The target was a DUF2007 domain-containing protein from Rhodobacterales: MKELLRTTDPTVIAFATVLLEGEGITAFAMDVHMSILDGSLGILPQRLMVADRDLFMARAILNDNGVEVLA

The starting binder was a nanobody (VHH): QVQLQESGGGLVQAGGSLRLSCAVSGSLSNIIATGWYRQAPGKQREFVASILSSGLLLYRDSVKGRFTISRDNAKNTVYLQMNSLKPEDTAVYYCNAIEQVGSGSYRYARYWGQGTQVTVSS

Predicted structure:
């Protein structure tokens, strides 16, 4: 699995997921959680992940739709 | 469920301007994105612009600086201001909305309008 993008805006995750699914690419959102039981609080980004074989095409699709991806 | 109605298409000379409107009705509480796609004859439908519920604006590179997407929340209407129009902008323009329909990460619905024709003559 490879990381396409990371954002604190869940609407970007949703938008990107719909775009990729429309092209037959499955994407996985990974939530990163801070443990509040240990007194740690924070807003962590979500990571959008794809299979290694899909990375190049997924980056192209997102760039063509104005979504910024990791270099 | 969400319903979309486009308006504002027409015939315009190159260098001209048009403003497209998309009236959004129905269940609006979980709309995460509203935007515009276009399709010219014999071509695949392509992204033009979108406004996310976060306020983020996204544009196809070829329209940046010429097109502006905006939203009027009081009217539940999304606009596409198209300036400096070119013959290659000729297409049917479709409004699109994405709704989160469940509690899961992958529960989304896409809705499409009927389309409005934009024709740019040289």
């Amino acid at each position: 699995m490879k990381e396409l993008l990371r954002t604190t805006d869940p609407t970007v995750i949703a938008f990107a997921t719909v775009l990729l699914e429309g092209e037959g690419i499955t994407a996985f959102a990974m939530d990163v959680h801070m443990s509040i039981l240990d007194g740690s609080l924070g807003i962590l980004p979500q990571r959008l992940m794809v299979a290694d074989r899909d990375l190049f095409m997924a980056r192209a699709i997102l760039n063509d739709n104005g979504v910024e991806v990791l270099a | 469920q969400v319903q979309l109605q486009e308006s504002g298409g027409g015939l315009v000379q190159a260098g001209g301007s048009l403003r497209l409107s998309c009236a959004v009705s129905g269940s609006l509480s979980n709309i995460i994105a509203t935007g515009w796609y276009r399709q010219a004859p014999g071509k695949q439908r392509e992204f033009v612009a979108s406004i996310l519920s976060s306020g983020l604006l996204l544009y196809r590179d070829s329209v940046k600086g010429r097109f502006t997407i905006s939203r009027d929340n009081a009217k539940n209407t999304v606009y596409l201001q198209m300036n400096s129009l070119k013959p290659e902008d000729t297409a049917v323009y479709y409004c699109n909305a994405i709704e989160q329909v469940g509690s899961g990460s992958y529960r989304y619905a896409r809705y499409w309008g009927q389309g409005t024709q934009v024709t740019v003559s040289s």

Residues are numbered sequentially along each chain, without an antibody numbering scheme. All structures and effects on binding described here were computed, and none was measured.

The site centred on the target helix running from Pro10 to Leu19, with Asp9 just before it. It also took in the stretch from Asn63 to Val67 and the strand residues Ala29, Asp31 and Gln46.

In the starting model, the binder's CDR1 placed Ile32 against target Ala14 and Ala33 against Phe15. In CDR2, Leu52 covered Thr11, Val12 and Phe15, Leu58 also met Phe15, and Ser54 hydrogen-bonded to Asp9 and Thr11. From CDR3, Ile98, Tyr108 and Arg110 converged on target Val18, while the framework's Phe47 lay against Asn65 and Gly66.

## Trial 1: L58H

The binder's Leu58, in CDR2, rested on target Phe15 and was changed to histidine. The L58H variant was predicted to be a worse binder than the starting design, which was kept.

His58 still touched Phe15, reached Val67 and hydrogen-bonded to the Gly66 backbone. Elsewhere, binder Phe47 gained contact with Phe15 and Tyr108 with Thr17, but Ile98 lost Phe15. The added contacts may not have repaid the cost of burying a polar ring on a nonpolar patch.

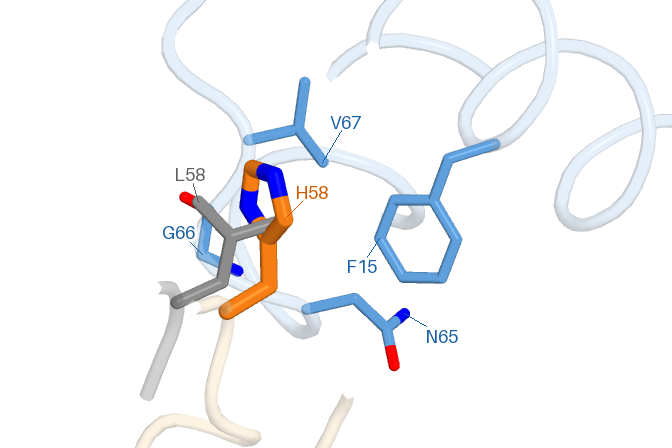
L58H beside target Phe15, Gly66 and Val67, with the old side chain gray, the new one orange and target residues blue. Only one of the repeated predictions is pictured each time, with dashes for its possible hydrogen bonds; the text follows the consensus of the predictions, so the two can differ.

## Trial 2: R110N

Arg110, in the binder's CDR3, lay against target Val18 and became asparagine. In the model, R110N made the binder stickier toward the target, and this variant became the best design so far.

Asn110 only grazed Val18, but binder Phe47 now met Phe15 and Leu19, and Leu58 reached Val67. Removing a long, charged side chain perhaps let the nonpolar surfaces settle closer together.

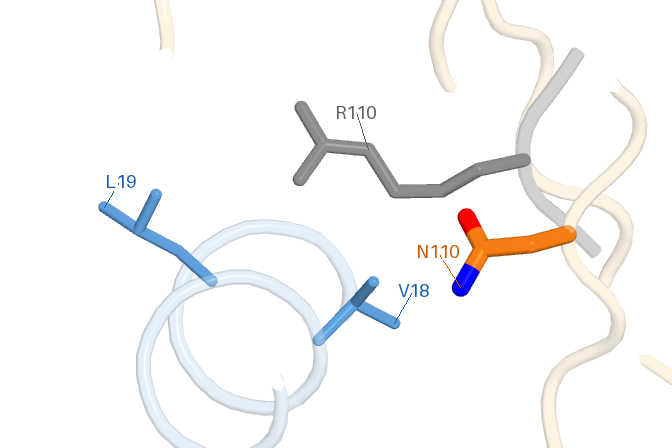
R110N with target Val18 and Leu19.

## Trial 3: L58F

Binder Leu58, now touching target Phe15 and Val67, was replaced with phenylalanine. The calculations suggested that L58F left affinity higher, and it was carried forward with R110N.

Phe58 kept both contacts and added Gly66, while binder Ser54 came to rest against Thr11. A broad, nonpolar ring probably covered this patch more fully than leucine, without histidine's polar atoms.

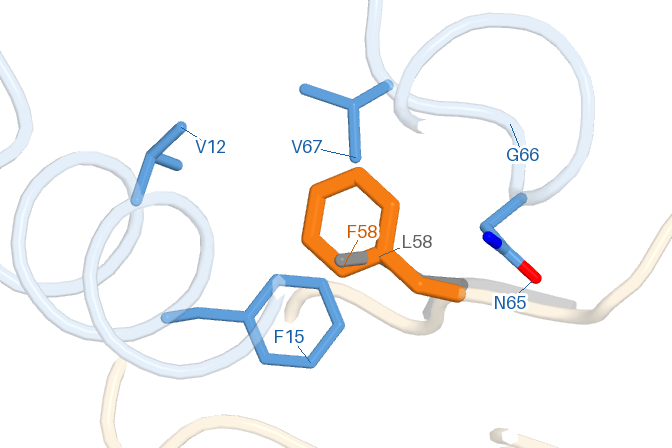
L58F among target Val12, Phe15, Gly66 and Val67.

## Trial 4: F58G

The binder's Phe58, which spanned target Phe15, Gly66 and Val67, was reduced to glycine. F58G was predicted to impair binding severely, so phenylalanine stayed.

Gly58 retained just a faint contact with Gly66. Binder Phe47 lost Leu19, Ser54 no longer pressed on Thr11, and a backbone hydrogen bond between binder Asp61 and target Asp64 disappeared. The ring seemed to support the surrounding interface as well as filling its own space.

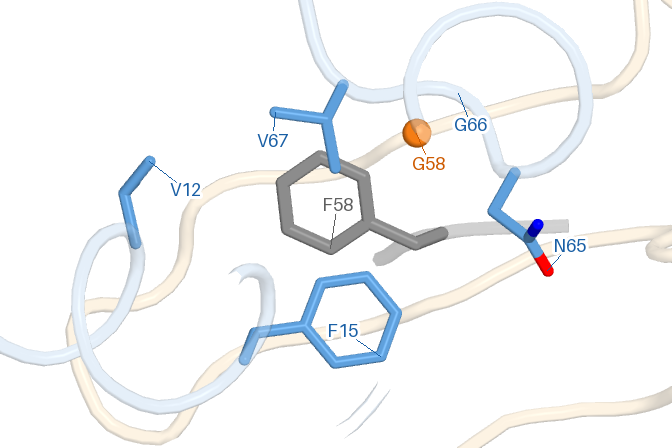
F58G with target Phe15, Gly66 and Val67.

## Trial 5: F58R

Arginine was next put in place of binder Phe58, over target Phe15, Gly66 and Val67. Carrying F58R, the binder formed a far weaker predicted interaction than the best design so far, and the change was dropped.

The complex could not be modelled with confidence, so no new contacts could be assigned. Arginine has bulk, but burying its charge against these nonpolar residues would likely be costly.

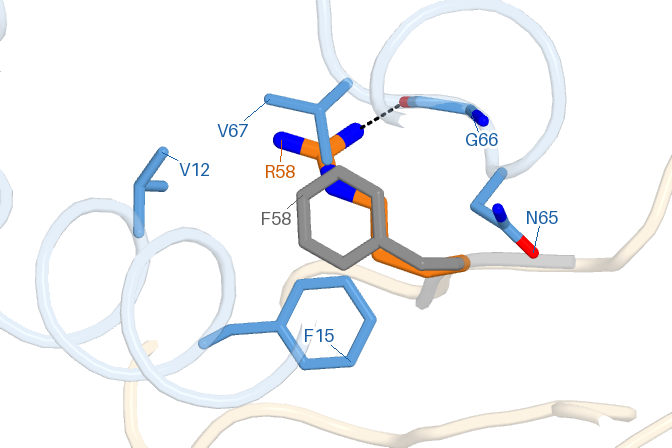
F58R near target Phe15, Gly66 and Val67.

## Trial 6: I32L

Ile32, in the binder's CDR1, touched target Ala14 and was exchanged for leucine. With I32L, computed affinity held about level, and isoleucine was retained.

Leu32 contacted Thr11 as well as Ala14. The two isomers have the same size and similar hydrophobicity, so moving the branch point may have buried little extra surface.

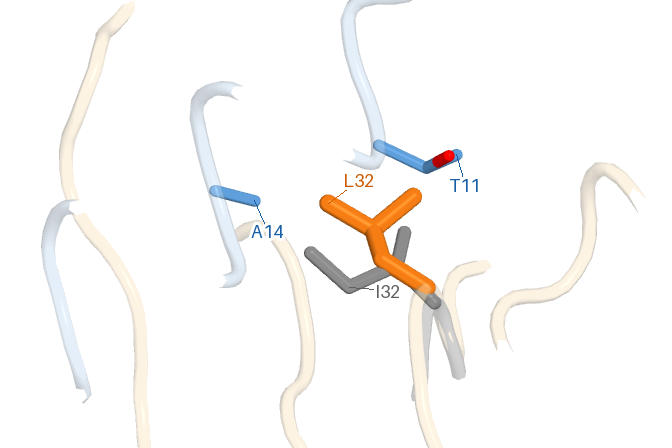
I32L beside target Thr11 and Ala14.

## Trial 7: L52V

The binder's Leu52, in CDR2, sat against target Thr11, Val12 and Phe15 and was shortened to valine. In the predictions, the L52V variant looked like a worse binder than the best design so far and was set aside.

Val52 kept Thr11 and Phe15 but lost Val12, and binder Ser54 stopped pressing on Thr11. Valine was suitably nonpolar but apparently too short to fill the space.

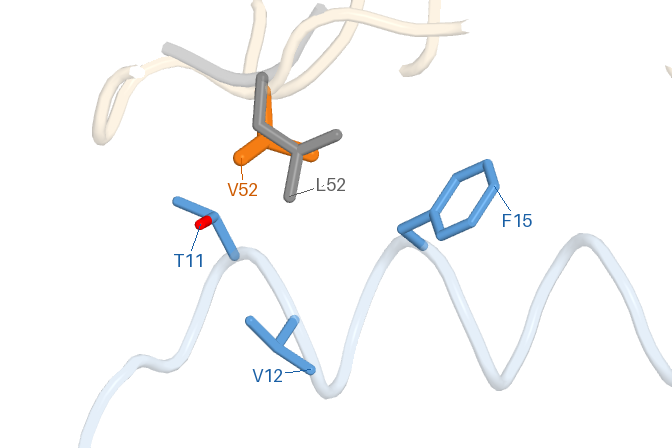
L52V with target Thr11, Val12 and Phe15.

## Trial 8: L52Y

Binder Leu52, nestled among target Thr11, Val12 and Phe15, was enlarged to tyrosine. L52Y rendered the modelled binder much less sticky toward the target, and leucine remained.

No reliable placement of the binder emerged. A space that suited leucine may have had no room for a rigid ring tipped with a hydroxyl.

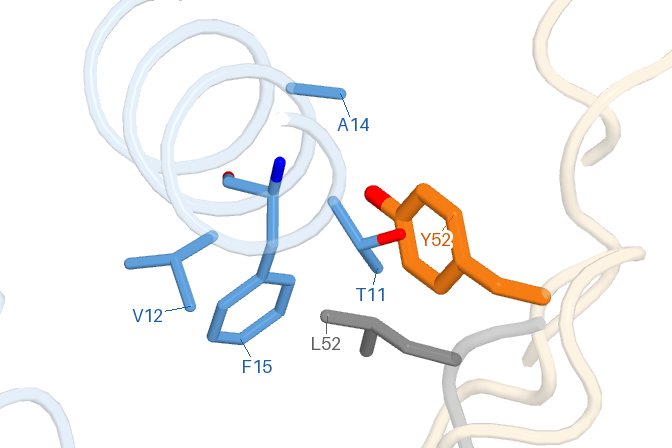
L52Y near target Thr11, Val12, Ala14 and Phe15.

## Trial 9: F58N

The binder's Phe58, in contact with target Phe15, Gly66 and Val67, was changed to asparagine. F58N left predicted affinity far lower and was discarded.

Asn58 reached only Phe15, and binder Ser54 lost its close fit against Thr11. The small amide probably provided neither the coverage nor the nonpolar surface of the ring.

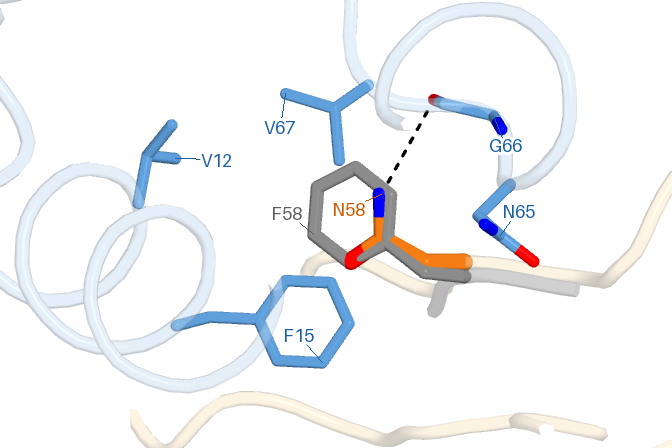
F58N with target Phe15, Gly66 and Val67.

## Trial 10: I98R

Ile98, in the binder's CDR3, bridged target Phe15 and Val18 and was replaced by arginine. I98R appeared to impair binding greatly in the calculations, so it was not kept.

The model gave no dependable arrangement of the two proteins. The change likely put a charge into the hydrophobic middle of the interface, although one substitution could not separate charge from size.

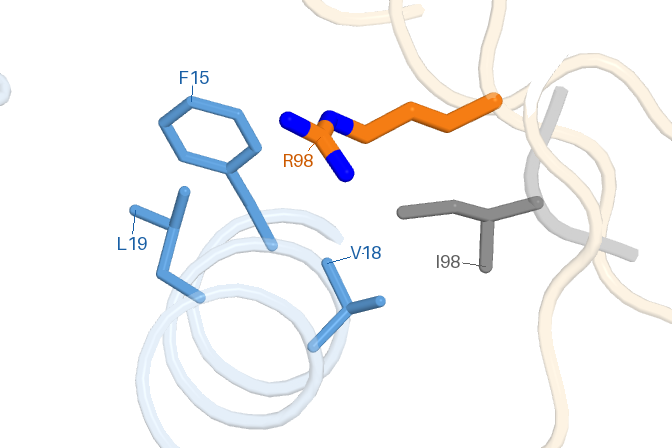
I98R near target Phe15, Val18 and Leu19.

## Trial 11: S105R

Binder Ser105, further along CDR3, just brushed target Gln46 and became arginine. With S105R, the predicted interaction roughly matched that of the best design so far, and serine stayed.

Arg105 formed a salt bridge with target Asp31. At the rim of an interface, such a pair competes with water and restrains a flexible side chain, which may have cancelled any gain.

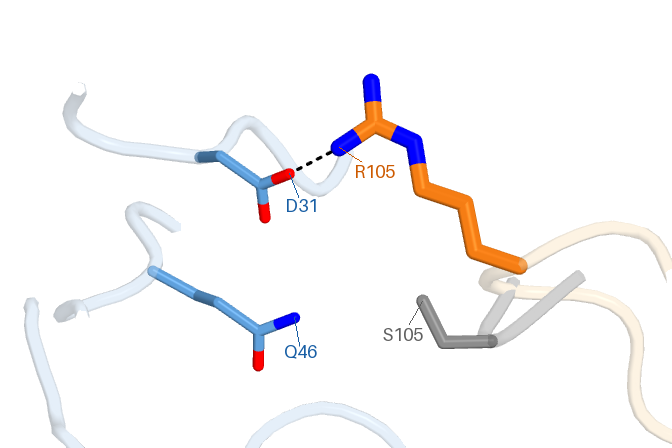
S105R with target Asp31 and Gln46.

## Trial 12: Y108N

The binder's Tyr108, in CDR3, lay across target Ala14, Thr17 and Val18 and was changed to asparagine. As a result of Y108N, computed affinity decreased, and the change was rejected.

Asn108 touched Ala14 alone, and binder Ser54 no longer rested on Thr11. The shorter side chain apparently could not span the turn of helix that the ring had covered.

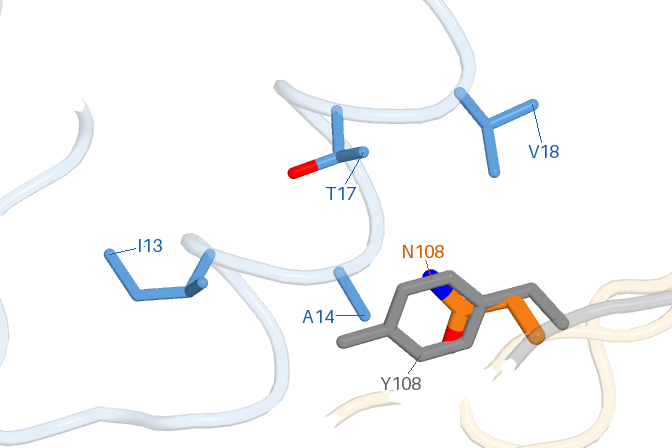
Y108N beside target Ala14, Thr17 and Val18.

## Trial 13: L52N

Asparagine replaced binder Leu52, the partner of target Thr11, Val12 and Phe15. The L52N variant was predicted to be a far worse binder than the best design so far and was not adopted.

Asn52 lay against Thr11 and hydrogen-bonded to both its side chain and its backbone. It lost Val12 and Phe15, however, and binder Ser54 ceased to pack against Thr11. Since asparagine is close to leucine in shape, the position seemed to need nonpolar character as well as suitable size.

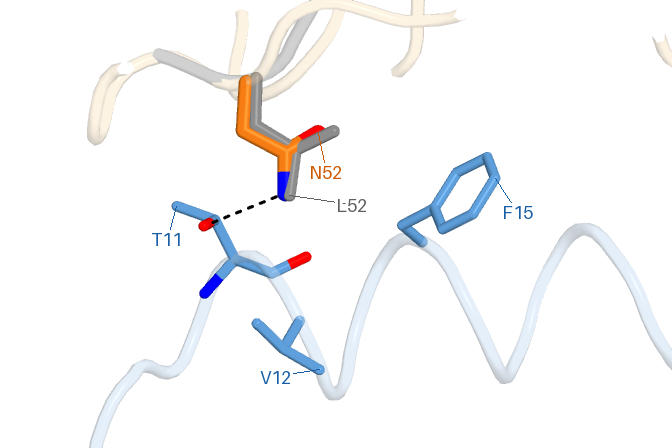
L52N with target Thr11, Val12 and Phe15.

## Trial 14: Y108R

Binder Tyr108, covering target Ala14, Thr17 and Val18, was changed to arginine. In the model, Y108R made the binder less sticky toward the target, so tyrosine was kept.

Arg108 held on to Ala14 and made a salt bridge with Glu21, but gave up Thr17 and Val18. Binder Tyr106 also lost a hydrogen bond to Gln46, and Ser54 its packing on Thr11. As with asparagine, the loss of the ring's coverage was the likely cost, and an ion pair did not appear to offset it.

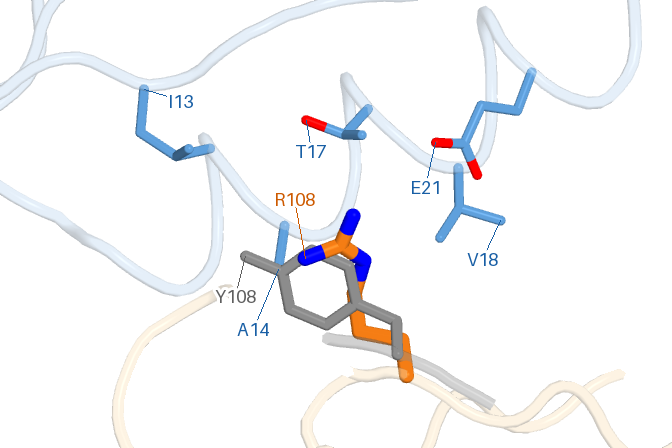
Y108R with target Ala14, Thr17, Val18 and Glu21.

## Trial 15: F58D

The binder's Phe58, seated on target Phe15, Gly66 and Val67, became aspartate. F58D was computed to leave affinity far lower and was dropped.

The binder's position on the target could no longer be predicted with confidence. Arginine had fared similarly here, suggesting that this patch tolerated neither sign of charge.

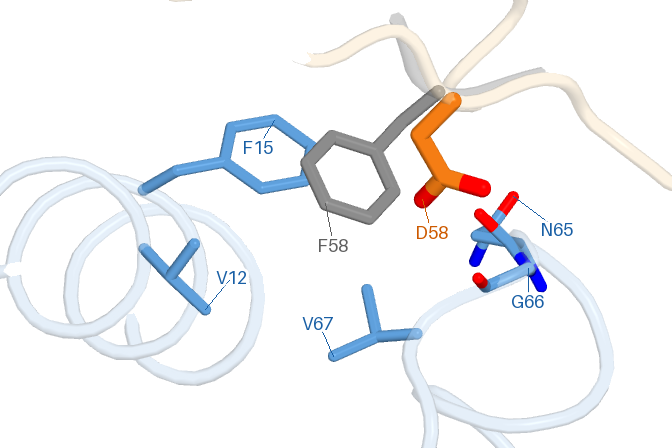
F58D, laid onto the earlier design's pose, with target Phe15, Gly66 and Val67.

## Trial 16: I32M

Binder Ile32, whose contact was target Ala14, was changed to methionine. I32M was predicted to improve binding, and it joined R110N and L58F in the best design so far.

Met32 extended over Pro10, Thr11 and Ala14. Its longer, flexible chain reached Pro10, which neither isoleucine nor leucine had done, and this probably explained the gain. Binder Ser54 again lost its packing on Thr11, so that contact seemed dispensable.

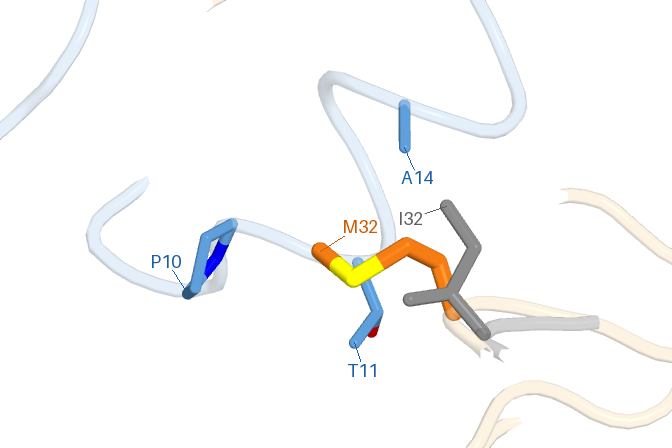
I32M beside target Pro10, Thr11 and Ala14.

## Trial 17: E99R

Glu99, in the binder's CDR3, had no lasting contact with the target and was changed to arginine. Carrying E99R, the binder formed a predicted interaction about as strong as before, and glutamate was left in place.

Arg99 found no steady partner either. Even a charge reversal seemed to matter little at a side chain that did not engage the target.

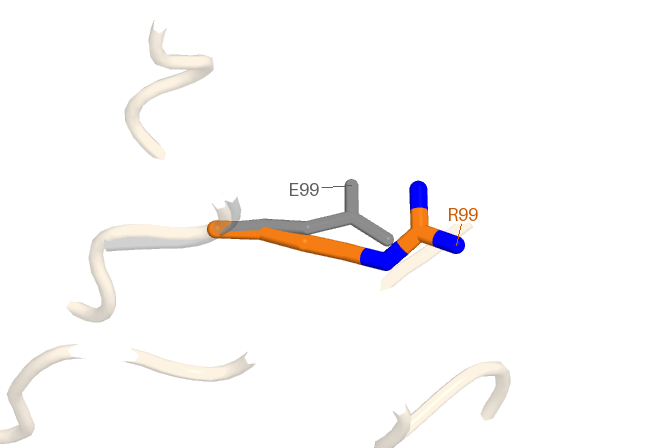
E99R, with no target residue close enough to be drawn.

## Trial 18: G102S

The binder's Gly102, another CDR3 residue without a persistent target contact, became serine. Computed affinity held about steady with G102S, which was not carried forward.

Ser102 also stayed clear of the target. The loop evidently accommodated a small side chain without gaining anything from it.

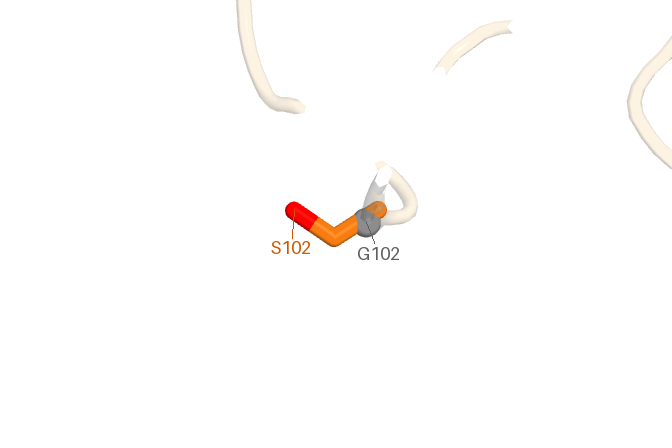
G102S, with no target residue near enough to be shown.

## Trial 19: L56I

Binder Leu56, in CDR2, lightly touched target Asp9 and Val12 and was exchanged for isoleucine. The L56I variant was predicted to be neither a better nor a worse binder than the best design so far, and leucine stayed.

Ile56 made the same glancing contacts. Swapping isomers at this edge probably changed very little buried surface.

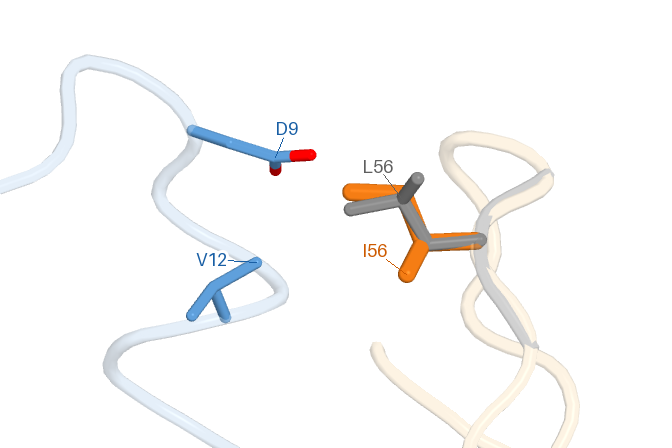
L56I with target Asp9 and Val12.

## The resulting design and what the target favored

The best design overall carried I32M, L58F and R110N: QVQLQESGGGLVQAGGSLRLSCAVSGSLSNIMATGWYRQAPGKQREFVASILSSGLLFYRDSVKGRFTISRDNAKNTVYLQMNSLKPEDTAVYYCNAIEQVGSGSYRYANYWGQGTQVTVSS

It was predicted to bind far better than the starting design, and its interface was modelled with confidence.

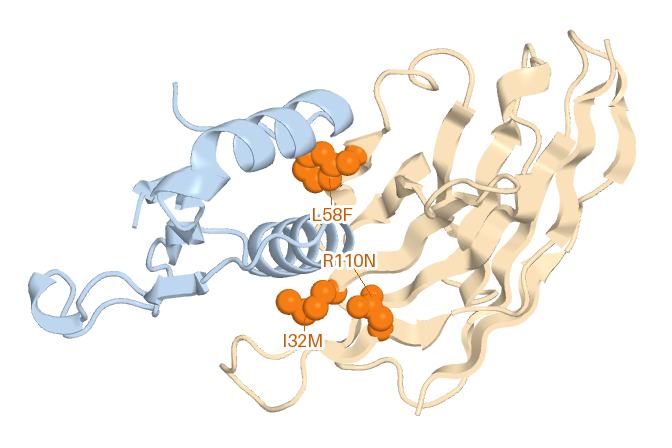
The whole final complex, with the target pale blue, the binder pale orange and the side chains that differ from the start as orange spheres.

The predictions favored close, nonpolar coverage of the target helix, centred on Phe15, which met binder Phe47, Ser50, Leu52, Phe58 and Ile98. Binder position 58 did best with a large, nonpolar ring that also reached Gly66 and Val67. Position 52 preferred leucine to smaller, larger or polar alternatives, and position 98 preferred isoleucine to arginine. Further out, the models favored tyrosine at 108 across target Ala14, Thr17 and Val18, methionine at 32 for its reach to Pro10, and a short, neutral asparagine over arginine at 110.

Polar contacts bordered this core, from binder Ser54 to target Asp9 and Thr11, from Tyr106 to Asp31 and Gln46, and between the backbones of binder Asp61 and target Asp64. Their individual value was not tested. The changes tried at binder positions 56, 99, 102 and 105 made little predicted difference.

The predictions argued against placing charge at binder positions 58 or 98, shrinking the side chains at 52, 58 or 108, or crowding position 52. Above all, they disfavored giving up nonpolar coverage for a new hydrogen bond or salt bridge.